Side-chain changes in a nanobody designed against a DUF1735 domain-containing protein

The target is a DUF1735 domain-containing protein, with the sequence: MKTWLYLPLLLLAVVFSSCTKNYNEVIPNKTIFYDVSTTTWKLDNQGVYYVQFDVPELDQNSSQLDGVVVSVARQQNGGYNLFELLPEVFNNEYYNVIHQAGTLLVELRGPNGTQAQKPTVNMRFKIVIIPANNAS

The starting nanobody, numbered sequentially rather than by an antibody scheme, is: QVQLVESGGGLVQPGGSLRLSCAASGSISNMRIMGWYRQAPGEQRESVASMLMDGSTYYADSVKGRFTISRDNAKNTVALQMNSLKPEDTAVYYCHASRQGNGKDYDYWGQGTQVTVSS

The two are predicted to dock like this:
Amino acid sequence: MKTWLYLPLLLLAVVFSSCTKNYNEVIPNKTIFYDVSTTTWKLDNQGVYYVQFDVPELDQNSSQLDGVVVSVARQQNGGYNLFELLPEVFNNEYYNVIHQAGTLLVELRGPNGTQAQKPTVNMRFKIVIIPANNAS
Amino acid sequence: QVQLVESGGGLVQPGGSLRLSCAASGSISNMRIMGWYRQAPGEQRESVASMLMDGSTYYADSVKGRFTISRDNAKNTVALQMNSLKPEDTAVYYCHASRQGNGKDYDYWGQGTQVTVSS
Repeated sequence: MKTWLYLPLLLLAVVFSSCTKNYNEVIPNKTIFYDVSTTTWKLDNQGVYYVQFDVPELDQNSSQLDGVVVSVARQQNGGYNLFELLPEVFNNEYYNVIHQAGTLLVELRGPNGTQAQKPTVNMRFKIVIIPANNAS
Repeated sequence: QVQLVESGGGLVQPGGSLRLSCAASGSISNMRIMGWYRQAPGEQRESVASMLMDGSTYYADSVKGRFTISRDNAKNTVALQMNSLKPEDTAVYYCHASRQGNGKDYDYWGQGTQVTVSS
């Protein structure tokens, strides 16, 4: 065989080797931020402070199957650097997360059924939606 | 936008029962609070009963044990079962829904339904 005939075959072999990558379908996690001013917090008639987010990324299927991880950064020196996982106890007050299709709430409750105190600093909430399949 | 329409009000004798219903024109599943307020003539509107999204309930002390709130997200309805009615329960009853969306408050009110407890 003439050596110049091997160049197209060699290029074709390289292309085929590149095309044999193992594809795993990876659905990336979704990260969503919500910035909350101190004036955004609403007090209900049960003494609970709350904020509620519209989260269209959290549809009916995602709400039932996906993992949801929420963390909060309290503004310090004009920035948001320290993230704390929710739910948490912070200054003897209870932060809890509730979600369903299209919506996510952060509730703030005082100890022993006492009224919560309004947050005095701006906060950044980080919501991570972790795609999952039903394996049950 | 959600519209709320009450029904089931009327005249009832003391010790009687009524069931109020509130039909919503849209989904109520994302409402943080659904509930009932009432207003007697010359009085301030007061919260009677409410249900949070998680199903936890609040009742005014004056109605606790006599009234039961329920919520059906599939039918977009909220109901108030009122038992052992007293003349003091006479008022216009309003359906209320509240949610927040990214720093914006949404409050929806029905037109009200009259409840009269009289012999």

All structures, and all verdicts on whether a change helps, harms or preserves binding, are computed rather than measured.

The first variant, Met53Val, is computed to be strongly unfavorable. In the starting design, Met53 of the nanobody's CDR2 rests against target Gln100 and Thr103. With valine, the nanobody can no longer be placed reliably on the target. The short, branched side chain probably lacks the reach of methionine.

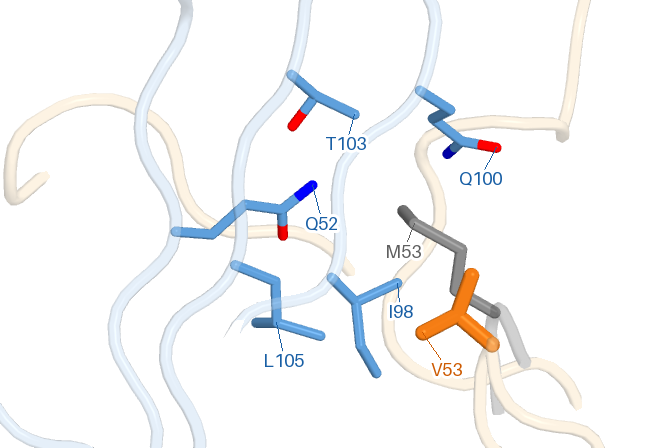
Met53Val near target Gln100, Thr103 and Leu105, with the old side chain in gray, the new one in orange and target residues in blue. The close-ups each come from a single predicted structure, whose polar contacts are dashed; the text counts only contacts that most of the models share.

Ser29Phe, in CDR1, is also computed to be strongly unfavorable. Ser29 hydrogen-bonds to target Gln100 through its backbone, which phenylalanine could in principle do too, yet the variant has no dependable binding geometry. The contacts do not explain the loss.

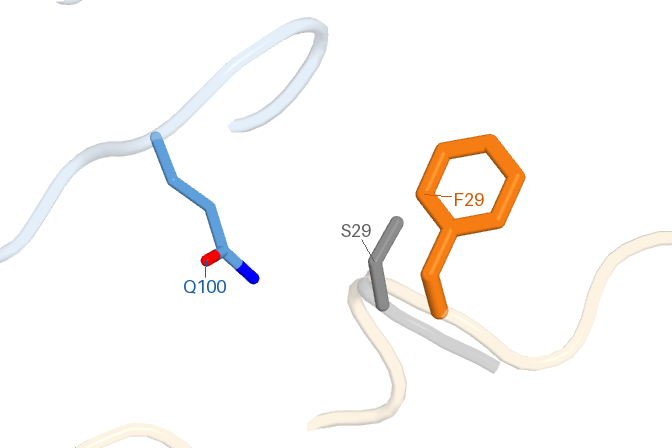
Ser29Phe, overlaid on the earlier pose, beside target Gln100.

For Arg32Asp, the computed effect is highly unfavorable. Arg32 of CDR1 forms salt bridges with target Asp44 and Glu107 and lies against target Tyr50 and Leu105. Aspartate would bring a negative charge to two carboxylates, and repulsion may be why no convincing complex emerges.

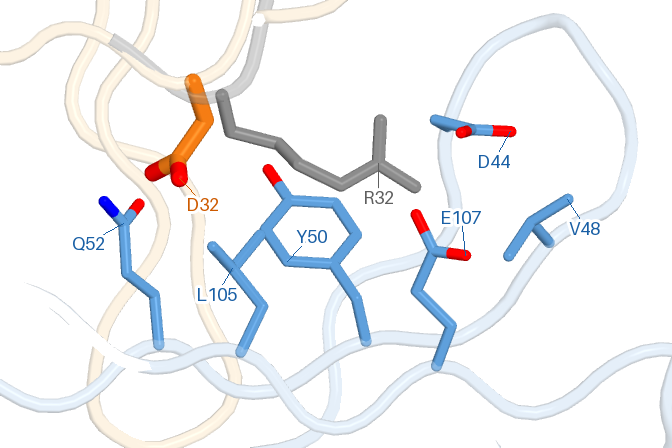
Arg32Asp, overlaid on the earlier pose, with target Asp44, Tyr50, Leu105 and Glu107.

Met53Leu is computed to be unfavorable, though less so than valine. Leucine is close to methionine in size and hydrophobicity, but it too leaves the nanobody's placement uncertain. The surface at target Gln100 and Thr103 seems to prefer a flexible, unbranched chain.

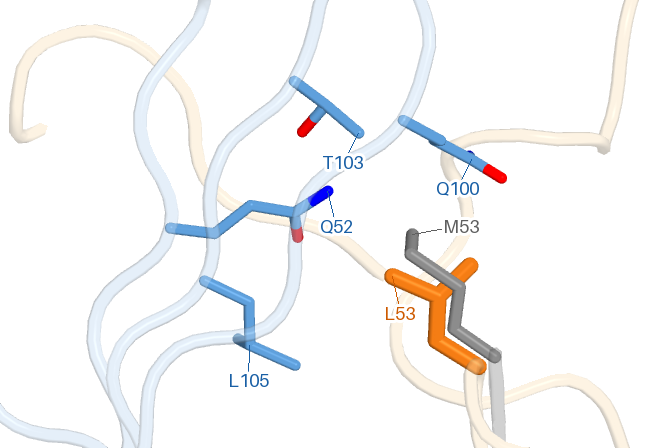
Met53Leu near target Gln100, Thr103 and Leu105.

In CDR3, Gln100Ser is computed to be markedly unfavorable. The nanobody's Gln100 hydrogen-bonds to the backbone of target Thr40 and Gln52, and also meets that Gln52 through packing and a bond from its own backbone. The serine variant yields no trustworthy pose, plausibly because a short hydroxyl side chain cannot replace the far-reaching amide.

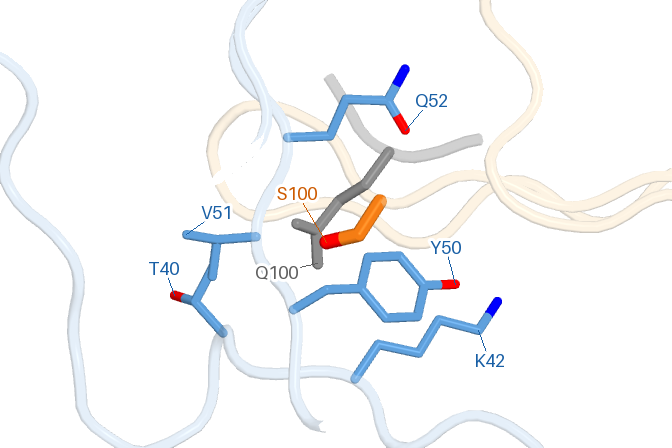
Gln100Ser with target Thr40, Tyr50 and Gln52.

Asn102Leu is computed to be very unfavorable. Asn102, also in CDR3, touches target Tyr34, pairs backbone to backbone with target Gln52, and hydrogen-bonds to the backbone of target Asp54. With leucine the docking is unresolved. Losing a polar side chain or disturbing the loop's shape could be responsible. The starting sequence remains the working design.

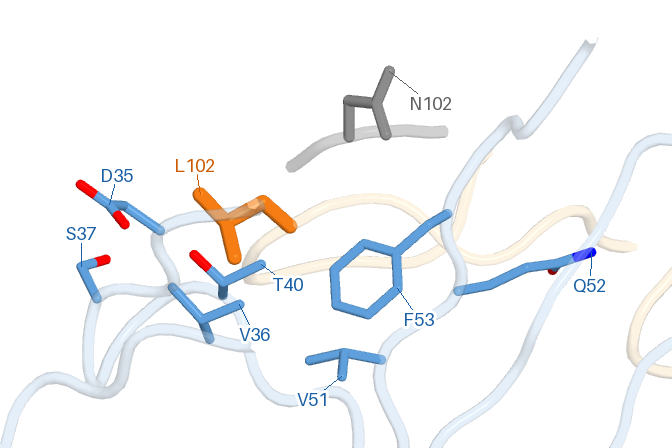
Asn102Leu, overlaid on the earlier pose, near target Thr40, Gln52 and Phe53.

Leu52Arg, in CDR2, is computed to be favorable. Leucine only made packing contact with target Gln46, whereas arginine hydrogen-bonds to it and forms a salt bridge with target Asp44. These bonds apparently outweigh the like charge of nearby target Arg109. Elsewhere, the nanobody's Asn30 gains hydrogen bonds to target Gln100 and the backbone of target Ala101, while its Asn102 loses its contacts, so the benefit may not be purely local. This variant becomes the working design.

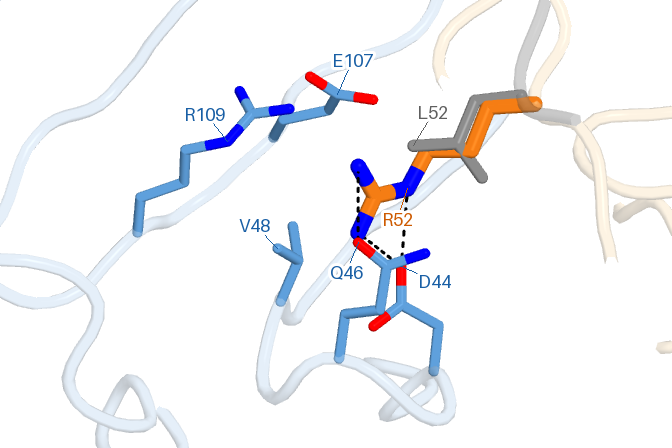
Leu52Arg with target Asp44, Gln46 and Arg109.

On this background, Gln100Trp is computed to be strongly unfavorable. The nanobody's glutamine still bonds to the backbone of target Thr40 and Gln52, and now also leans on target Tyr50. Tryptophan gives no credible arrangement of the two proteins. Since both a smaller and a larger residue fare badly, the site probably depends on glutamine's particular length and hydrogen-bonding groups.

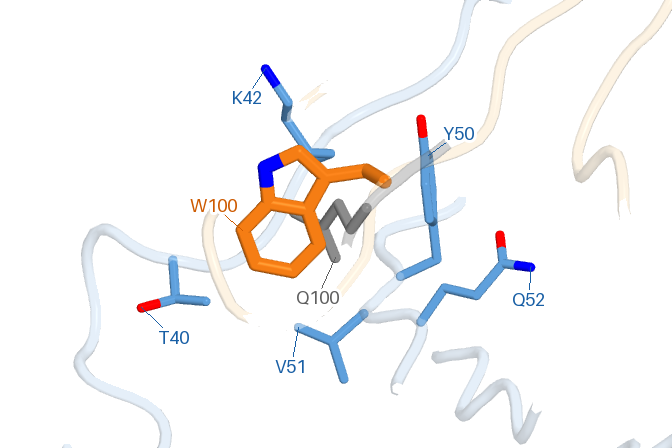
Gln100Trp with target Thr40, Tyr50 and Gln52.

Tyr58Trp is computed to be roughly neutral. Tyr58 of CDR2 lies against target Gln46, and tryptophan extends this contact to Asn45 in the same target loop. Either ring seems to fit, but the added contact brings no clear predicted gain, and the working design keeps tyrosine.

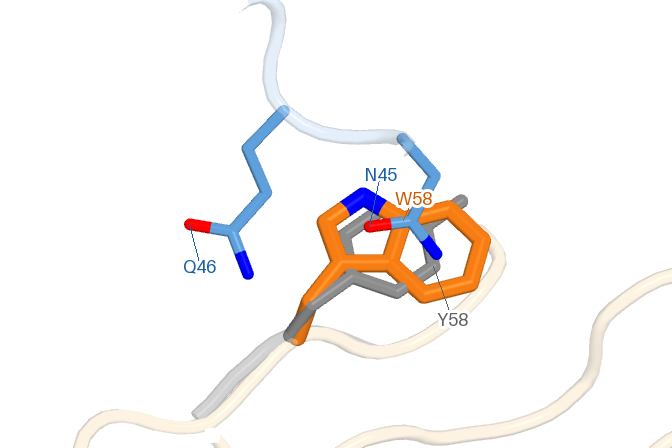
Tyr58Trp beside target Asn45 and Gln46.

Ser29Gln likewise leaves predicted binding about the same and is not carried forward. The backbone hydrogen bond to target Gln100 persists, and the longer side chain adds no contact. This position therefore accepts another polar residue, although it did not accept phenylalanine in the starting design.

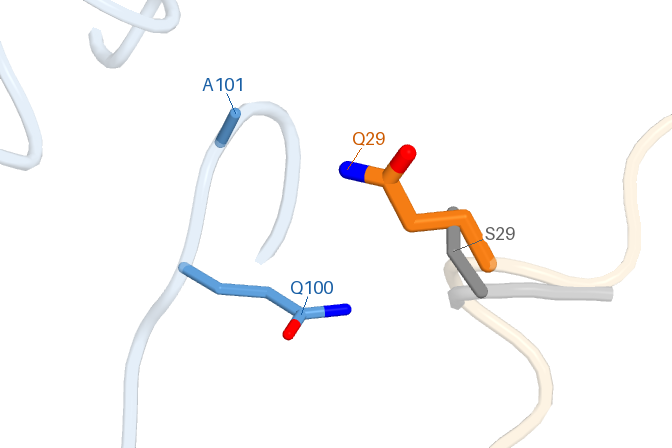
Ser29Gln beside target Gln100 and Ala101.

The computed effect of Arg99Ile is sharply unfavorable. Arg99 of CDR3 forms a salt bridge with target Asp54. Isoleucine has no charge to offer that carboxylate, and the variant settles into no reliable pose.

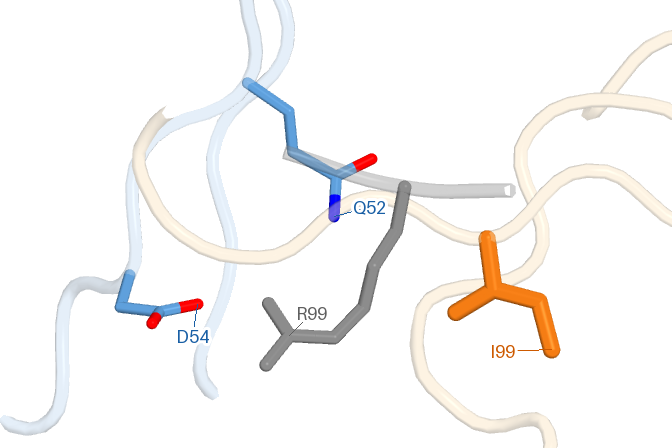
Arg99Ile near target Gln52 and Asp54.

Arg99Asn is computed to be strongly unfavorable as well. Asparagine is polar but short and neutral, and again the binding geometry is uncertain. Together, the two variants suggest that pairing with target Asp54 takes arginine's charge, its reach, or both, so Arg99 stays.

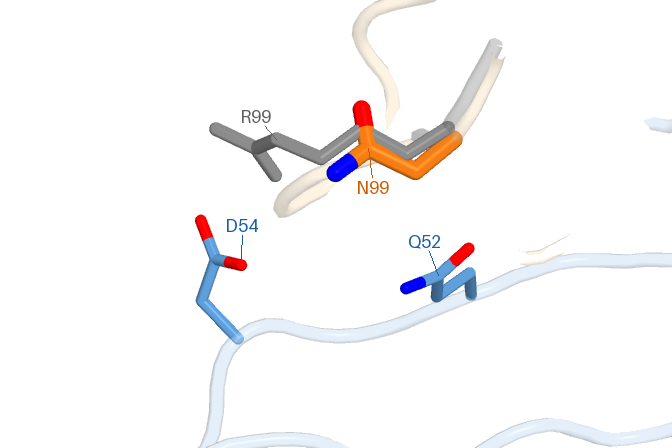
Arg99Asn near target Gln52 and Asp54.

Arg32Tyr is computed to be favorable. Tyrosine replaces the salt bridges to target Asp44 and Glu107 with hydrogen bonds. It keeps the contacts with target Tyr50 and Leu105 and also fits snugly against both acidic residues. The nanobody's Ser50 gains a hydrogen bond to target Asn45. A ring bearing a hydroxyl probably suits this partly hydrophobic, partly acidic patch better than a flexible cation does. The working design now carries Leu52Arg + Arg32Tyr.

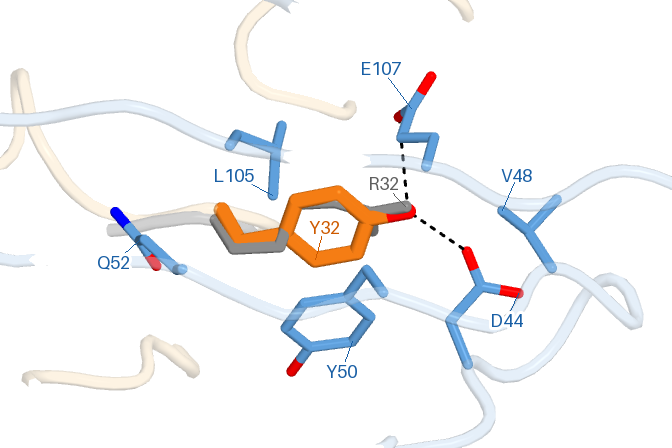
Arg32Tyr with target Asp44, Tyr50, Leu105 and Glu107.

Relative to that design, Tyr32Lys is computed to be highly unfavorable. Lysine restores salt bridges to target Asp44 and Glu107 and still touches target Tyr50, Leu105 and Glu107, giving up only the packing against Asp44. The contacts alone hardly explain so large a drop. The ring's rigidity and breadth may matter more here than complementary charge.

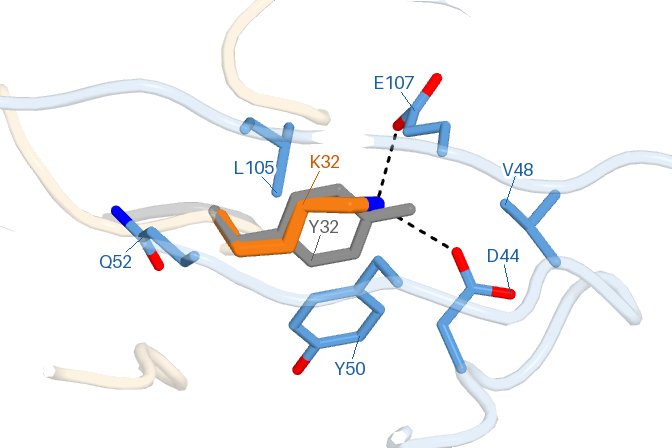
Tyr32Lys with target Asp44, Tyr50, Leu105 and Glu107.

Tyr32Asp is also computed to be very unfavorable, and no well-defined complex results. The change removes the ring from target Tyr50 and Leu105 and again sets a carboxylate near target Asp44 and Glu107, where it is likely to be repelled. Tyrosine is retained.

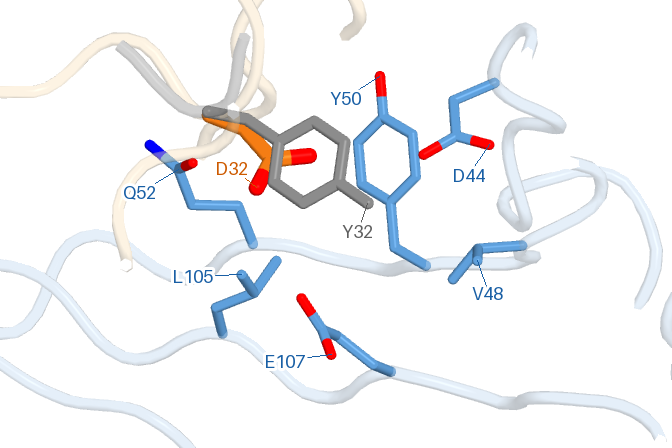
Tyr32Asp with target Asp44, Tyr50, Leu105 and Glu107.

Arg52Asp is computed to be strongly unfavorable. The nanobody's Arg52 pairs with target Asp44 and both touches and hydrogen-bonds to target Gln46. Aspartate would remove the like-charge approach to target Arg109, but the variant cannot be positioned with confidence. The attraction to Asp44 appears to be the more important interaction.

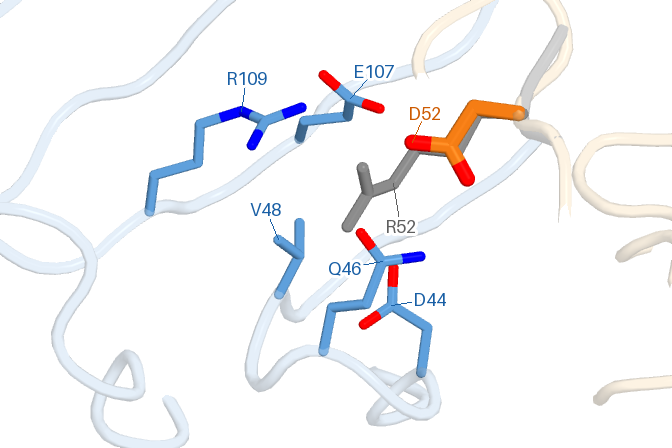
Arg52Asp, overlaid on the earlier pose, with target Asp44, Gln46 and Arg109.

The best design overall is Arg32Tyr + Leu52Arg. It is computed to be far more favorable than the starting nanobody, although its modelled interface is only moderately certain. Its sequence is: QVQLVESGGGLVQPGGSLRLSCAASGSISNMYIMGWYRQAPGEQRESVASMRMDGSTYYADSVKGRFTISRDNAKNTVALQMNSLKPEDTAVYYCHASRQGNGKDYDYWGQGTQVTVSS

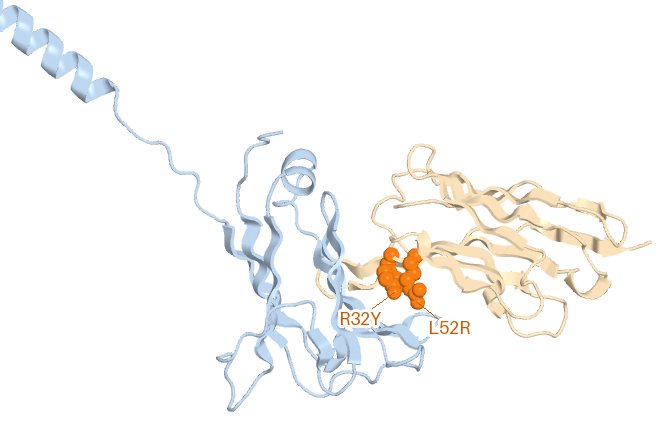
The final complex, with the target in pale blue, the nanobody in pale orange and the changed side chains, Tyr32 and Arg52, as orange spheres.

Against this target, the predictions favor a nanobody that engages target Asp44 from two positions. At position 32 they favor tyrosine, which bonds to target Asp44 and Glu107 while covering target Tyr50 and Leu105. At position 52 they favor arginine, which reaches target Asp44 and Gln46. They also favor keeping the flexible Met53 against target Gln100 and Thr103, the cationic Arg99 opposite target Asp54, and the amide of nanobody Gln100 at the backbone of target Thr40 and Gln52. Nanobody Asn30, Ser47, Ser50, Ser98, Asp105 and Asp107 add modelled contacts, but none was varied.

There is more latitude at nanobody position 58, which takes tyrosine or tryptophan, and at position 29, which takes serine or glutamine. The predictions argue against aspartate at 32 or 52, lysine at 32, branched aliphatic residues at 53, shorter neutral residues at 99, and much smaller or bulkier residues at 100. Phenylalanine at 29 and leucine at 102, each tested only in the starting design, are also disfavored.